# Tuning a minibinder against an AraC regulator

The starting design is a helical minibinder of 91 residues that lays its first and third helices, plus a loop, against an AraC transcriptional regulator from Actinomycetes. The target sequence may cover just one domain of that protein.

Target: MPCYALDRLDDPALDVAGLAGAARLSRRTFDRRFRETTGCSPLQWLLHQRVLHAQHVLSTTDLDIDAVARAGGFTDGVTMRPHFRRIVGVPPQSYRATFRTT

Starting binder: MELTKEEIVKRRAEYDKELLKFFAEFFALVEKLEKLAKKGKLSEEEKKAFIKILEEMMKEMKENFPFNPDALKPFDKYMKKVIEELEKKLE

Here is the predicted structure of the unmutated complex.
């Protein structure tokens, strides 16, 4: 899984330093091992997974773009769109138009 | 019972939090194992127990992340490499 964007997931509920500390692991060590394993930071990896989930929902349902975004963990389609475009390569509406016939 | 828009988003955030917690625990176990192995303070029984725990954690992760199985391939490869290095020292 390539990591194309430096944007990170801005979700205050995801306190990476706190989670690493609870596991008795420094934030530095957690980030290092995660990058060695995946090539991305933990939050960049999660952002990628959220977009891929939204992409799946977009291709398999008739939900509107705002509902698709929420299924992927974004507040709305406006919030999702720049991440979706960067990771998938096209805006969500264009992606749906291409794969709507399936 | 239909979920609100806020509940849908919150459920994804909670899922992601549990997933990062799992990865933190996984790497913490590997870190501890490597430190003990370097100090020669890991018995053969303890090595086998750690390996079993790592294998069980990976199995649990694969079962809880079925939507995108390719996302877990790097973690599976990493775990197998750790186990192989421990098994070389058993010989």

The binder's first helix runs from the target's Arg70, past Arg50 and over an aromatic patch of Phe30, Phe34 and Trp45, to Arg33. The loop meets the target's Gln49 and His53, while the third helix lies over its Thr37 and Thr38.

Every structure and outcome here is a computed prediction, with no affinity measurement behind it. In each round, a script mutates the incumbent, the best binder so far, and the variant is compared with it. Headings and captions give mutations in the binder.

## Round 1: asparagine in place of Arg12

Q: Arg12, in the first helix, packs against the target's Gly73 and like-charged Arg50, and hydrogen-bonds to its His53. How does a shorter, neutral residue fare?

A: It scores below the incumbent. Asn12 keeps only the Gly73 contact and the binder shifts, losing the contact of its Val9 with the target's Arg70 and the hydrogen bond from its Asn68 to Gln49. Arginine's reach may be worth more than the repulsion costs.

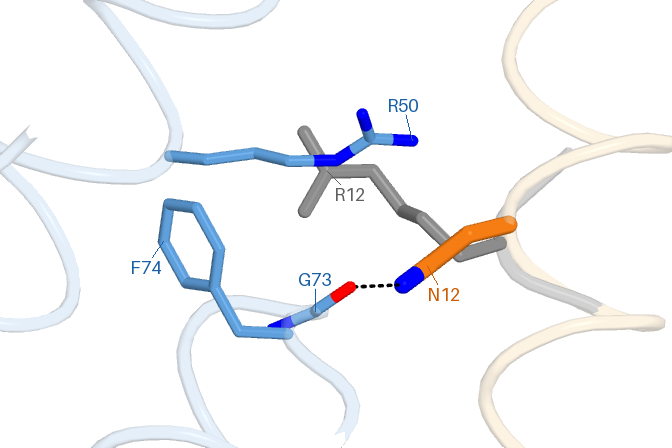
Asparagine in place of Arg12 near the target's Arg50, Gly73 and Phe74, with the old side chain gray, the new one orange and target residues blue. Throughout, dashed lines are the polar contacts of just the one model drawn; the text goes by what most predictions agree on, which may be fewer bonds.

## Round 2: asparagine in place of Arg12, valine in place of Lys17, methionine in place of Phe23, glutamine in place of Asn68

Q: Along the first helix, Arg12 meets the target's Arg50, Lys17 its Leu19 and Phe23 its aromatic patch. In the loop, Asn68 hydrogen-bonds to the target's Gln49. What happens when all four change?

A: Predicted binding is far weaker, and no reliable pose emerges. Asn12 is already unfavorable alone, but the additional damage cannot be assigned to one mutation.

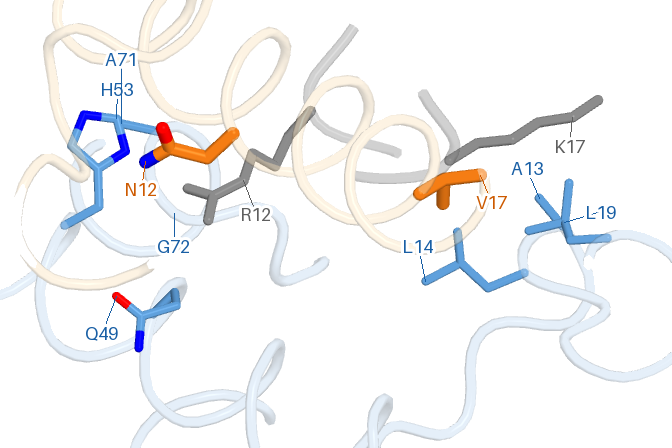
Asparagine in place of Arg12 and valine in place of Lys17, with the target's Leu14, Leu19, Gln49 and His53.

## Round 3: proline in place of Asp16, tyrosine in place of Phe23, leucine in place of Ala71, tyrosine in place of Phe75

Q: Asp16 forms a salt bridge with the target's Arg50. Phe23 and the third helix's Ala71 and Phe75 all touch the target's Trp45. How does this combination do?

A: The variant scores far below the incumbent and cannot be placed with confidence. Proline removes the charge and tends to disrupt helices, making it a plausible suspect, though untested alone.

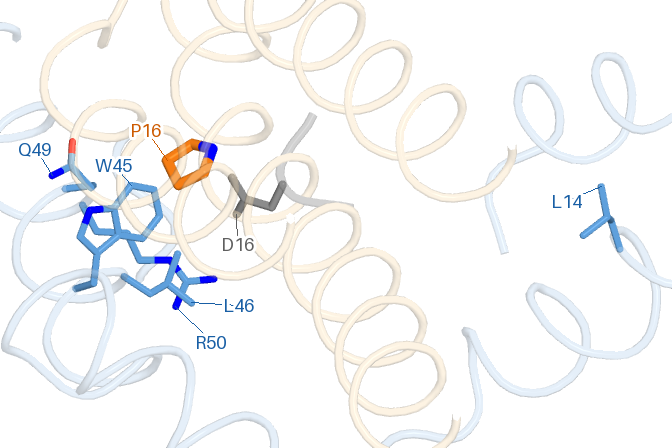
Proline in place of Asp16, with the target's Leu14, Leu46 and Arg50.

## Round 4: glutamate in place of Arg12

Q: Arg12 lies against the target's positive Arg50 while reaching its His53 and Gly73. What does reversing the charge do?

A: This variant is predicted to bind worse. Glu12 touches only Gly73 and makes no salt bridge with Arg50. The binder's Phe27 and Ala71 gain contacts with the target's Thr37 and Gln49, respectively, but its Ile8 and Val9 leave Arg70 and its Asn68 loses the hydrogen bond. As with asparagine, the side chain may simply be too short.

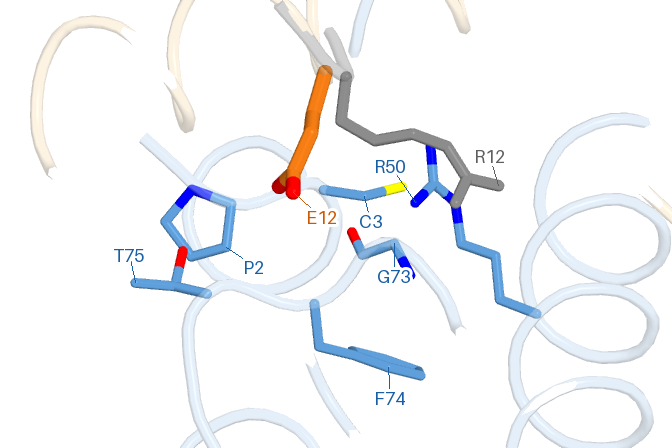
Glutamate in place of Arg12, with the target's Arg50, Gly73 and Phe74.

## Round 5: valine in place of Lys17, methionine in place of Phe23, glycine in place of Ala28, tyrosine in place of Phe67

Q: These residues rest, in order, on the target's Leu19, its aromatic patch, its Ala23 and Leu25, and its Leu52 and His53. What follows from changing them together?

A: Predicted binding is much weaker, and the docking is uncertain. Valine and glycine are poorer helix formers than the residues they replace, which could contribute, as could losing the ring at position 23.

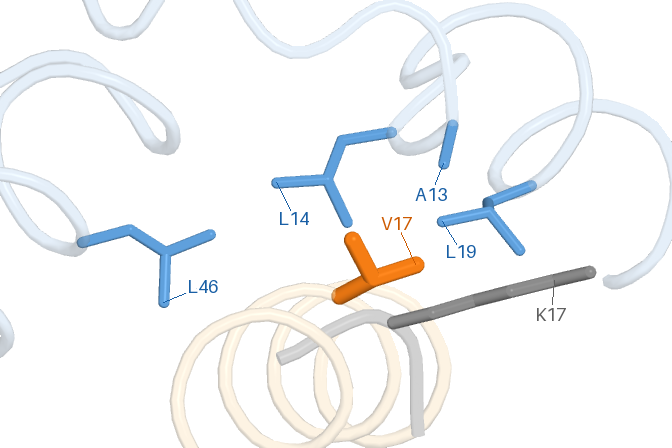
Valine in place of Lys17, with the target's Ala13, Leu14 and Leu19.

## Round 6: valine in place of Asp16

Q: Besides pairing with the target's Arg50, Asp16 packs against its Leu14 and Leu46. How does a small hydrophobic residue do among those neighbors?

A: It scores far below the incumbent, leaving no dependable pose. Valine might suit the leucines, but it offers Arg50 no countercharge, so the lost salt bridge is the likely cause.

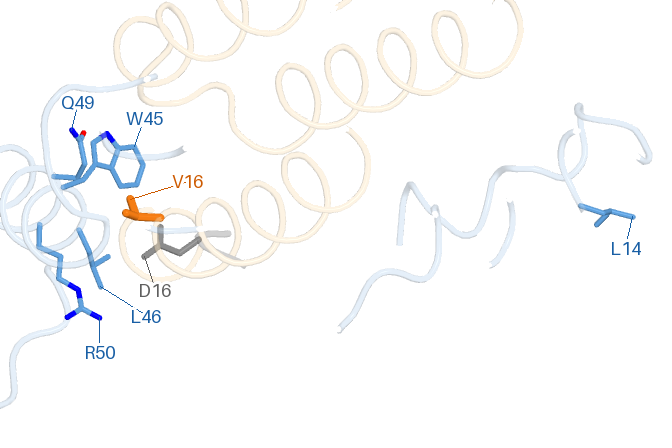
Valine in place of Asp16, with the target's Leu14, Leu46 and Arg50.

## Round 7: glutamine in place of Lys5, tyrosine in place of Phe23, glutamate in place of Val30, serine in place of Phe67

Q: Lys5 lies against the target's like-charged Arg70, Phe23 covers its aromatic patch, Val30 grazes its Arg33, and Phe67 meets its Leu52 and His53. What does a more polar set do?

A: The variant is predicted to bind far worse, with no convincing placement. Burying a hydroxyl at position 23 or stripping the ring from 67 could each be costly, but their effects cannot be separated.

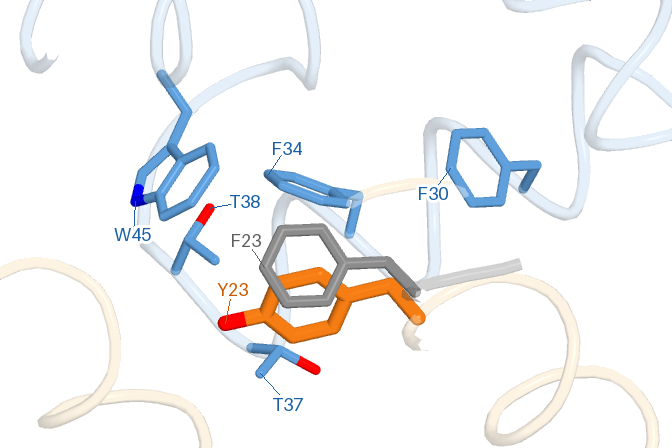
Tyrosine in place of Phe23, with the target's Phe30, Phe34 and Trp45.

## Round 8: phenylalanine in place of Asp16

Q: Asp16 sits among the target's Leu14, Leu46 and Arg50. An aromatic ring can pack on leucines and stack with arginine, so how does it compare?

A: Predicted binding is far weaker, and the pose is unresolved. Small and large hydrophobic replacements now give the same result, suggesting that packing cannot substitute for aspartate's charge pair.

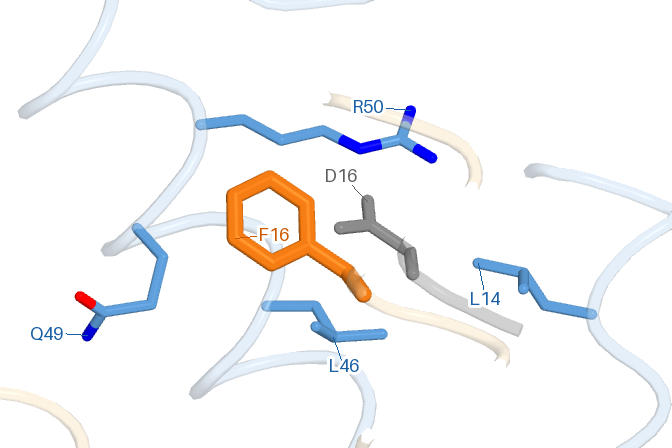
Phenylalanine in place of Asp16, with the target's Leu14, Leu46 and Arg50.

## Round 9: aspartate in place of Glu25, glutamine in place of Phe65, phenylalanine in place of Pro74, phenylalanine in place of Tyr78

Q: Glu25 brushes the target's Ala23, and the loop's Phe65 rests on its Trp45. In the third helix, Pro74 and Tyr78 touch the target's Thr37, with Tyr78 also hydrogen-bonding to Arg33. Where does this set land?

A: It scores far below the incumbent, without a trustworthy pose. Phe78 lacks the hydroxyl for that hydrogen bond, which is one possible cost among several.

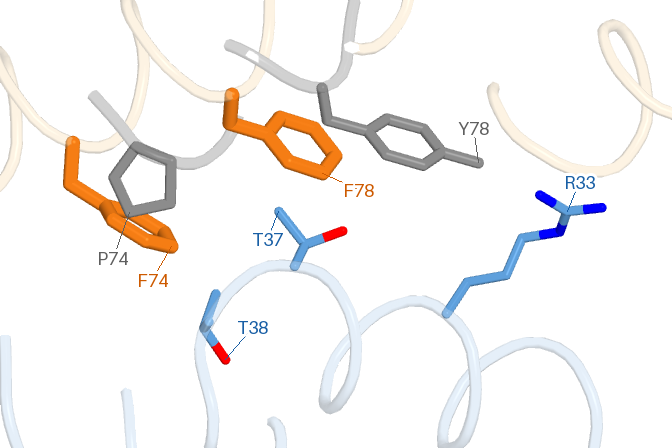
Phenylalanine in place of both Tyr78 and Pro74, with the target's Arg33, Thr37 and Thr38.

## Round 10: tyrosine in place of Arg12, phenylalanine in place of Leu19, histidine in place of Ala28, glutamine in place of Phe67

Q: Arg12 and Phe67 both reach the target's His53. The binder's Leu19 packs on the target's Trp45, and Ala28 on its Ala23 and Leu25. What comes of adding rings to the first helix and removing one from the loop?

A: The variant is predicted to bind much worse. Crowding is conceivable, but there is no credible pose in which to check.

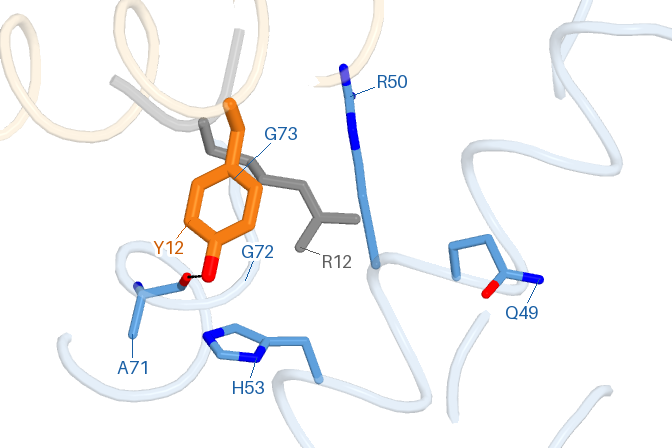
Tyrosine in place of Arg12, with the target's Arg50, His53 and Gly73.

## Round 11: asparagine in place of Lys17, isoleucine in place of Lys21, leucine in place of Ala28, tryptophan in place of Phe65

Q: Lys17 packs on the target's Leu19, which Lys21 only skims. Ala28 faces the target's Ala23 and Leu25, and Phe65 its Trp45. How does this more hydrophobic set fare?

A: Predicted binding falls far short of the incumbent's, and the binder finds no clear placement. Position 28 may have little room for leucine, though no mutation is isolated. The starting design remains the incumbent.

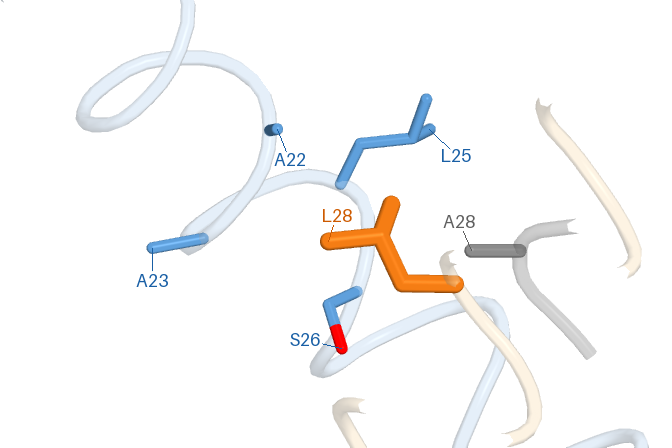
Leucine in place of Ala28, with the target's Ala23 and Leu25.

## Round 12: tyrosine in place of Phe27

Q: Phe27, in the first helix, packs against the target's Phe30, Arg33 and Phe34. What difference does a hydroxyl make?

A: This variant scores above the incumbent and takes its place. Tyr27 keeps the ring's contacts and adds hydrogen bonds to the target's Thr37 and the backbone of Arg33, although the binder's Ala28 and Glu31 lose touch with the target's Leu25. Tyrosine probably suits this edge of the aromatic patch because polar partners lie within reach of its tip.

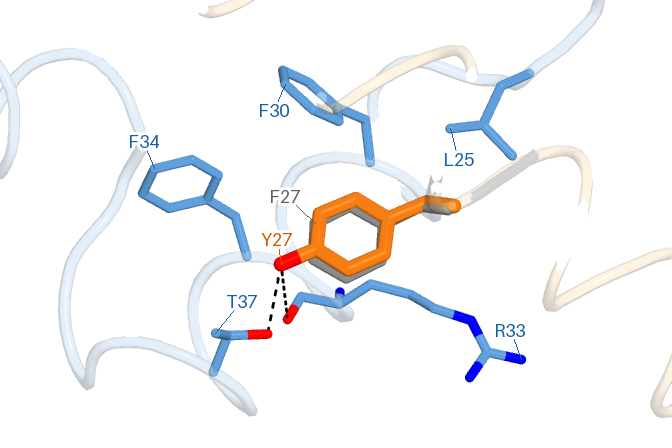
Tyrosine in place of Phe27, with the target's Phe30, Arg33, Phe34 and Thr37.

## Round 13: glutamine in place of Asn68, isoleucine in place of Ala71, methionine in place of Pro74, leucine in place of Phe75

Q: Asn68 hydrogen-bonds to the target's Gln49, Ala71 touches its Trp45, and Pro74 its Thr37. Phe75 spans the target's Phe34, Thr37, Thr38 and Trp45. What does reworking the loop and third helix do?

A: Predicted binding is stronger, so these four mutations join Tyr27 in the incumbent. Met74 now covers Thr37, Thr38 and Trp45, and Gln68 also packs on Trp45. Ile71 only grazes Trp45, as Leu75 does Thr37. The binder's Tyr78 gains the target's Glu36, while its Arg12 loses the hydrogen bond to His53. Flexible methionine seems to take over much of Phe75's role, but the credit belongs to the group.

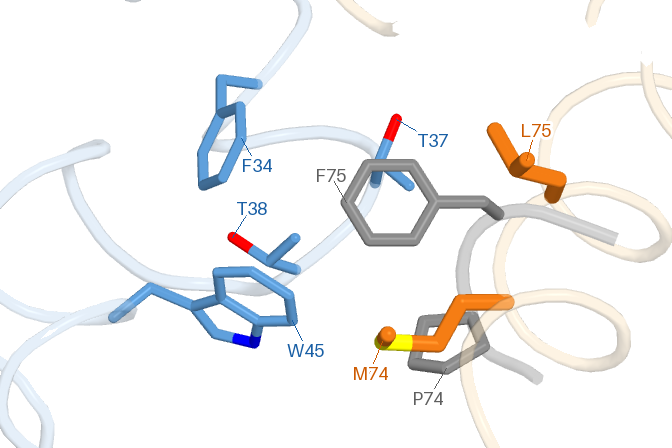
Leucine in place of Phe75 and methionine in place of Pro74, with the target's Phe34, Thr37, Thr38 and Trp45.

## Round 14: glutamate in place of Lys5, arginine in place of Lys17, glutamine in place of Glu25, glutamine in place of Leu75

Q: Lys5 adjoins the target's Arg70 and Lys17 its Leu19, while Glu25 and Leu75 lightly touch its Ala23 and Thr37, respectively. How does this reshuffling of charge and polarity play out?

A: The variant is predicted to bind far worse and has no reliable pose. The old contacts do not explain so large a drop.

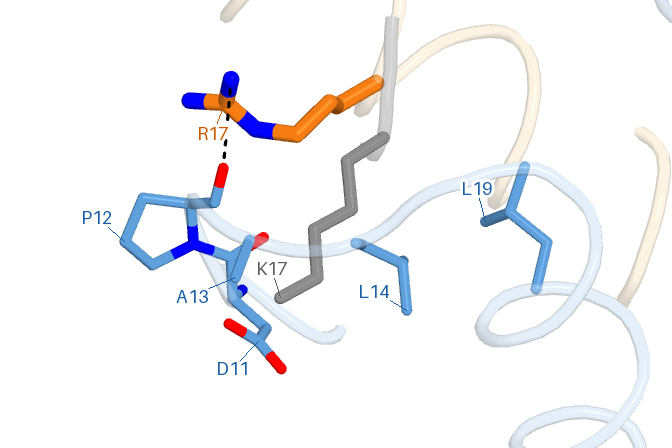
Arginine in place of Lys17, with the target's Asp11, Leu14 and Leu19.

## Round 15: proline in place of Ala28

Q: In the incumbent, Ala28 nestles against the target's Ala23 and Leu25. What does proline do there?

A: It scores below the incumbent. Pro28 keeps only Leu25. Farther along the helix, the binder's Lys17 leaves the target's Leu19, and the charges of its Lys5 and the target's Arg70 move apart. Proline cannot donate a backbone hydrogen bond, so it may distort the helix.

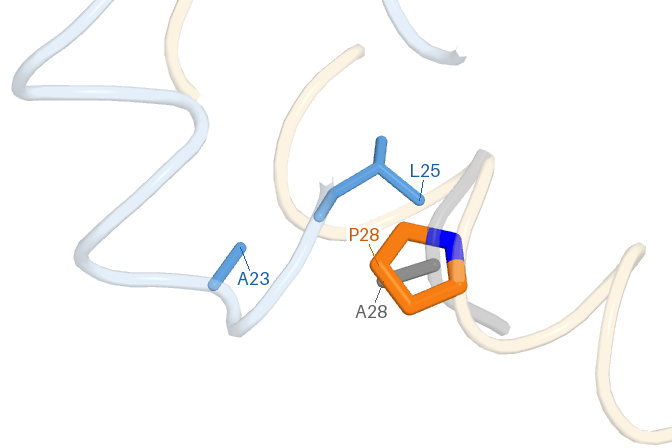
Proline in place of Ala28, with the target's Ala23 and Leu25.

## Round 16: leucine in place of Lys17, threonine in place of Phe67, histidine in place of Gln68, glutamine in place of Met74

Q: Lys17 touches the target's Leu19, Phe67 its His53, Gln68 its Trp45, and Met74 its Thr37, Thr38 and Trp45. How do the replacements compare?

A: Predicted binding is weaker. Leu17 adds the target's Leu9 and Asp15, and His68 stays on Trp45, but Thr67 has no lasting contact and Gln74 keeps only Thr37. The binder shifts: its Lys5 and Ile8 leave the target's Arg70, Lys5 finds Thr61, and its Val9 picks up Val57 and Ala71. Thinner packing at 67 and 74 may outweigh the gains.

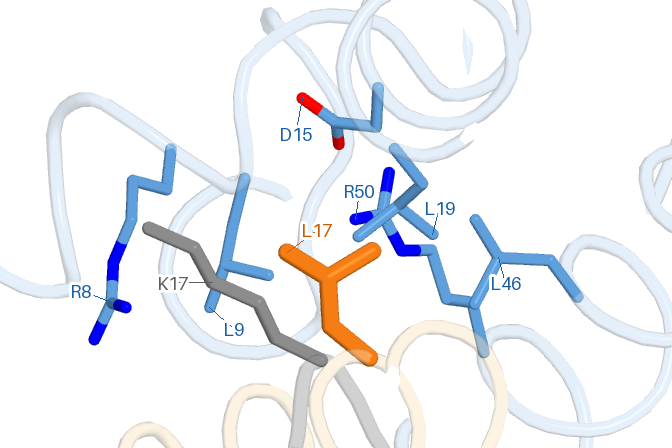
Leucine in place of Lys17, with the target's Leu9, Asp15 and Leu19.

## Round 17: alanine in place of Arg12, glutamate in place of Asp16, aspartate in place of Glu25, phenylalanine in place of Glu34

Q: Arg12 packs on the target's Arg50 and Gly73, and Glu25 skims its Ala23. Asp16 and Glu34 form salt bridges with the target's Arg50 and Arg33, respectively. What is the effect of altering all four?

A: The variant scores far below the incumbent, and its placement is uncertain. Glu16 retains the charge, but it arrives with a shortened residue 12 and no acid at 34, so its own effect is unknown.

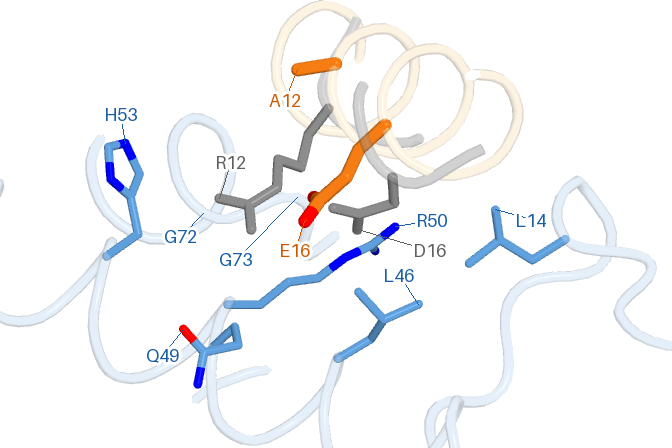
Alanine in place of Arg12 and glutamate in place of Asp16, with the target's Leu14, Leu46, Arg50 and Gly73.

## What this target wants

The best design is the round 13 incumbent, carrying Tyr27, Gln68, Ile71, Met74 and Leu75. It is predicted to bind far better than the starting design, and its interface is modelled with confidence.

Final binder: MELTKEEIVKRRAEYDKELLKFFAEFYALVEKLEKLAKKGKLSEEEKKAFIKILEEMMKEMKENFPFQPDILKMLDKYMKKVIEELEKKLE

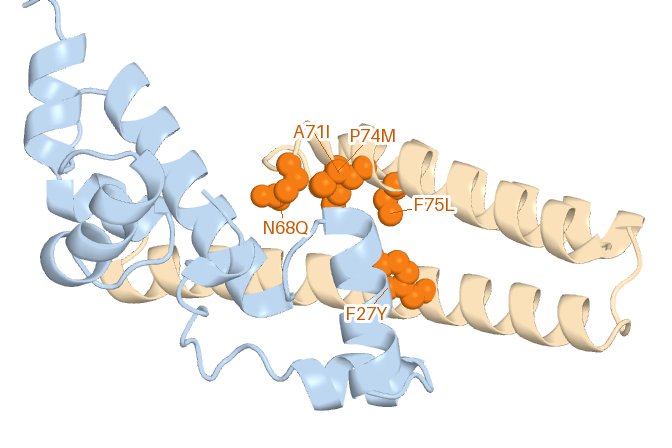
The final complex, with the target pale blue, the binder pale orange and side chains that differ from the start as orange spheres.

The predictions favor a hydrophobic center with polar partners at its edges. The binder's Leu19, Leu20 and Phe23 cover the target's leucines and aromatic patch, although none is mutated alone. Single mutations give firmer guidance: aspartate at 16 to pair with the target's Arg50, the long arginine at 12, and tyrosine at 27, whose ring packs while its hydroxyl reaches the target's Thr37 and Arg33 backbone.

In the final model, the binder's Glu31, Glu34 and Tyr78 give the target's Arg33 acidic and hydrogen-bonding partners, and Glu31 also pairs with Arg32. Methionine at 74 and glutamine at 68 cover the target's Trp45, favored as a set with Ile71 and Leu75.

The predictions argue against hydrophobic residues at 16, shorter polar ones at 12, even with a complementary charge, and proline at 28. They also counsel caution with several mutations scattered along the first helix, since every such set is predicted to bind far worse.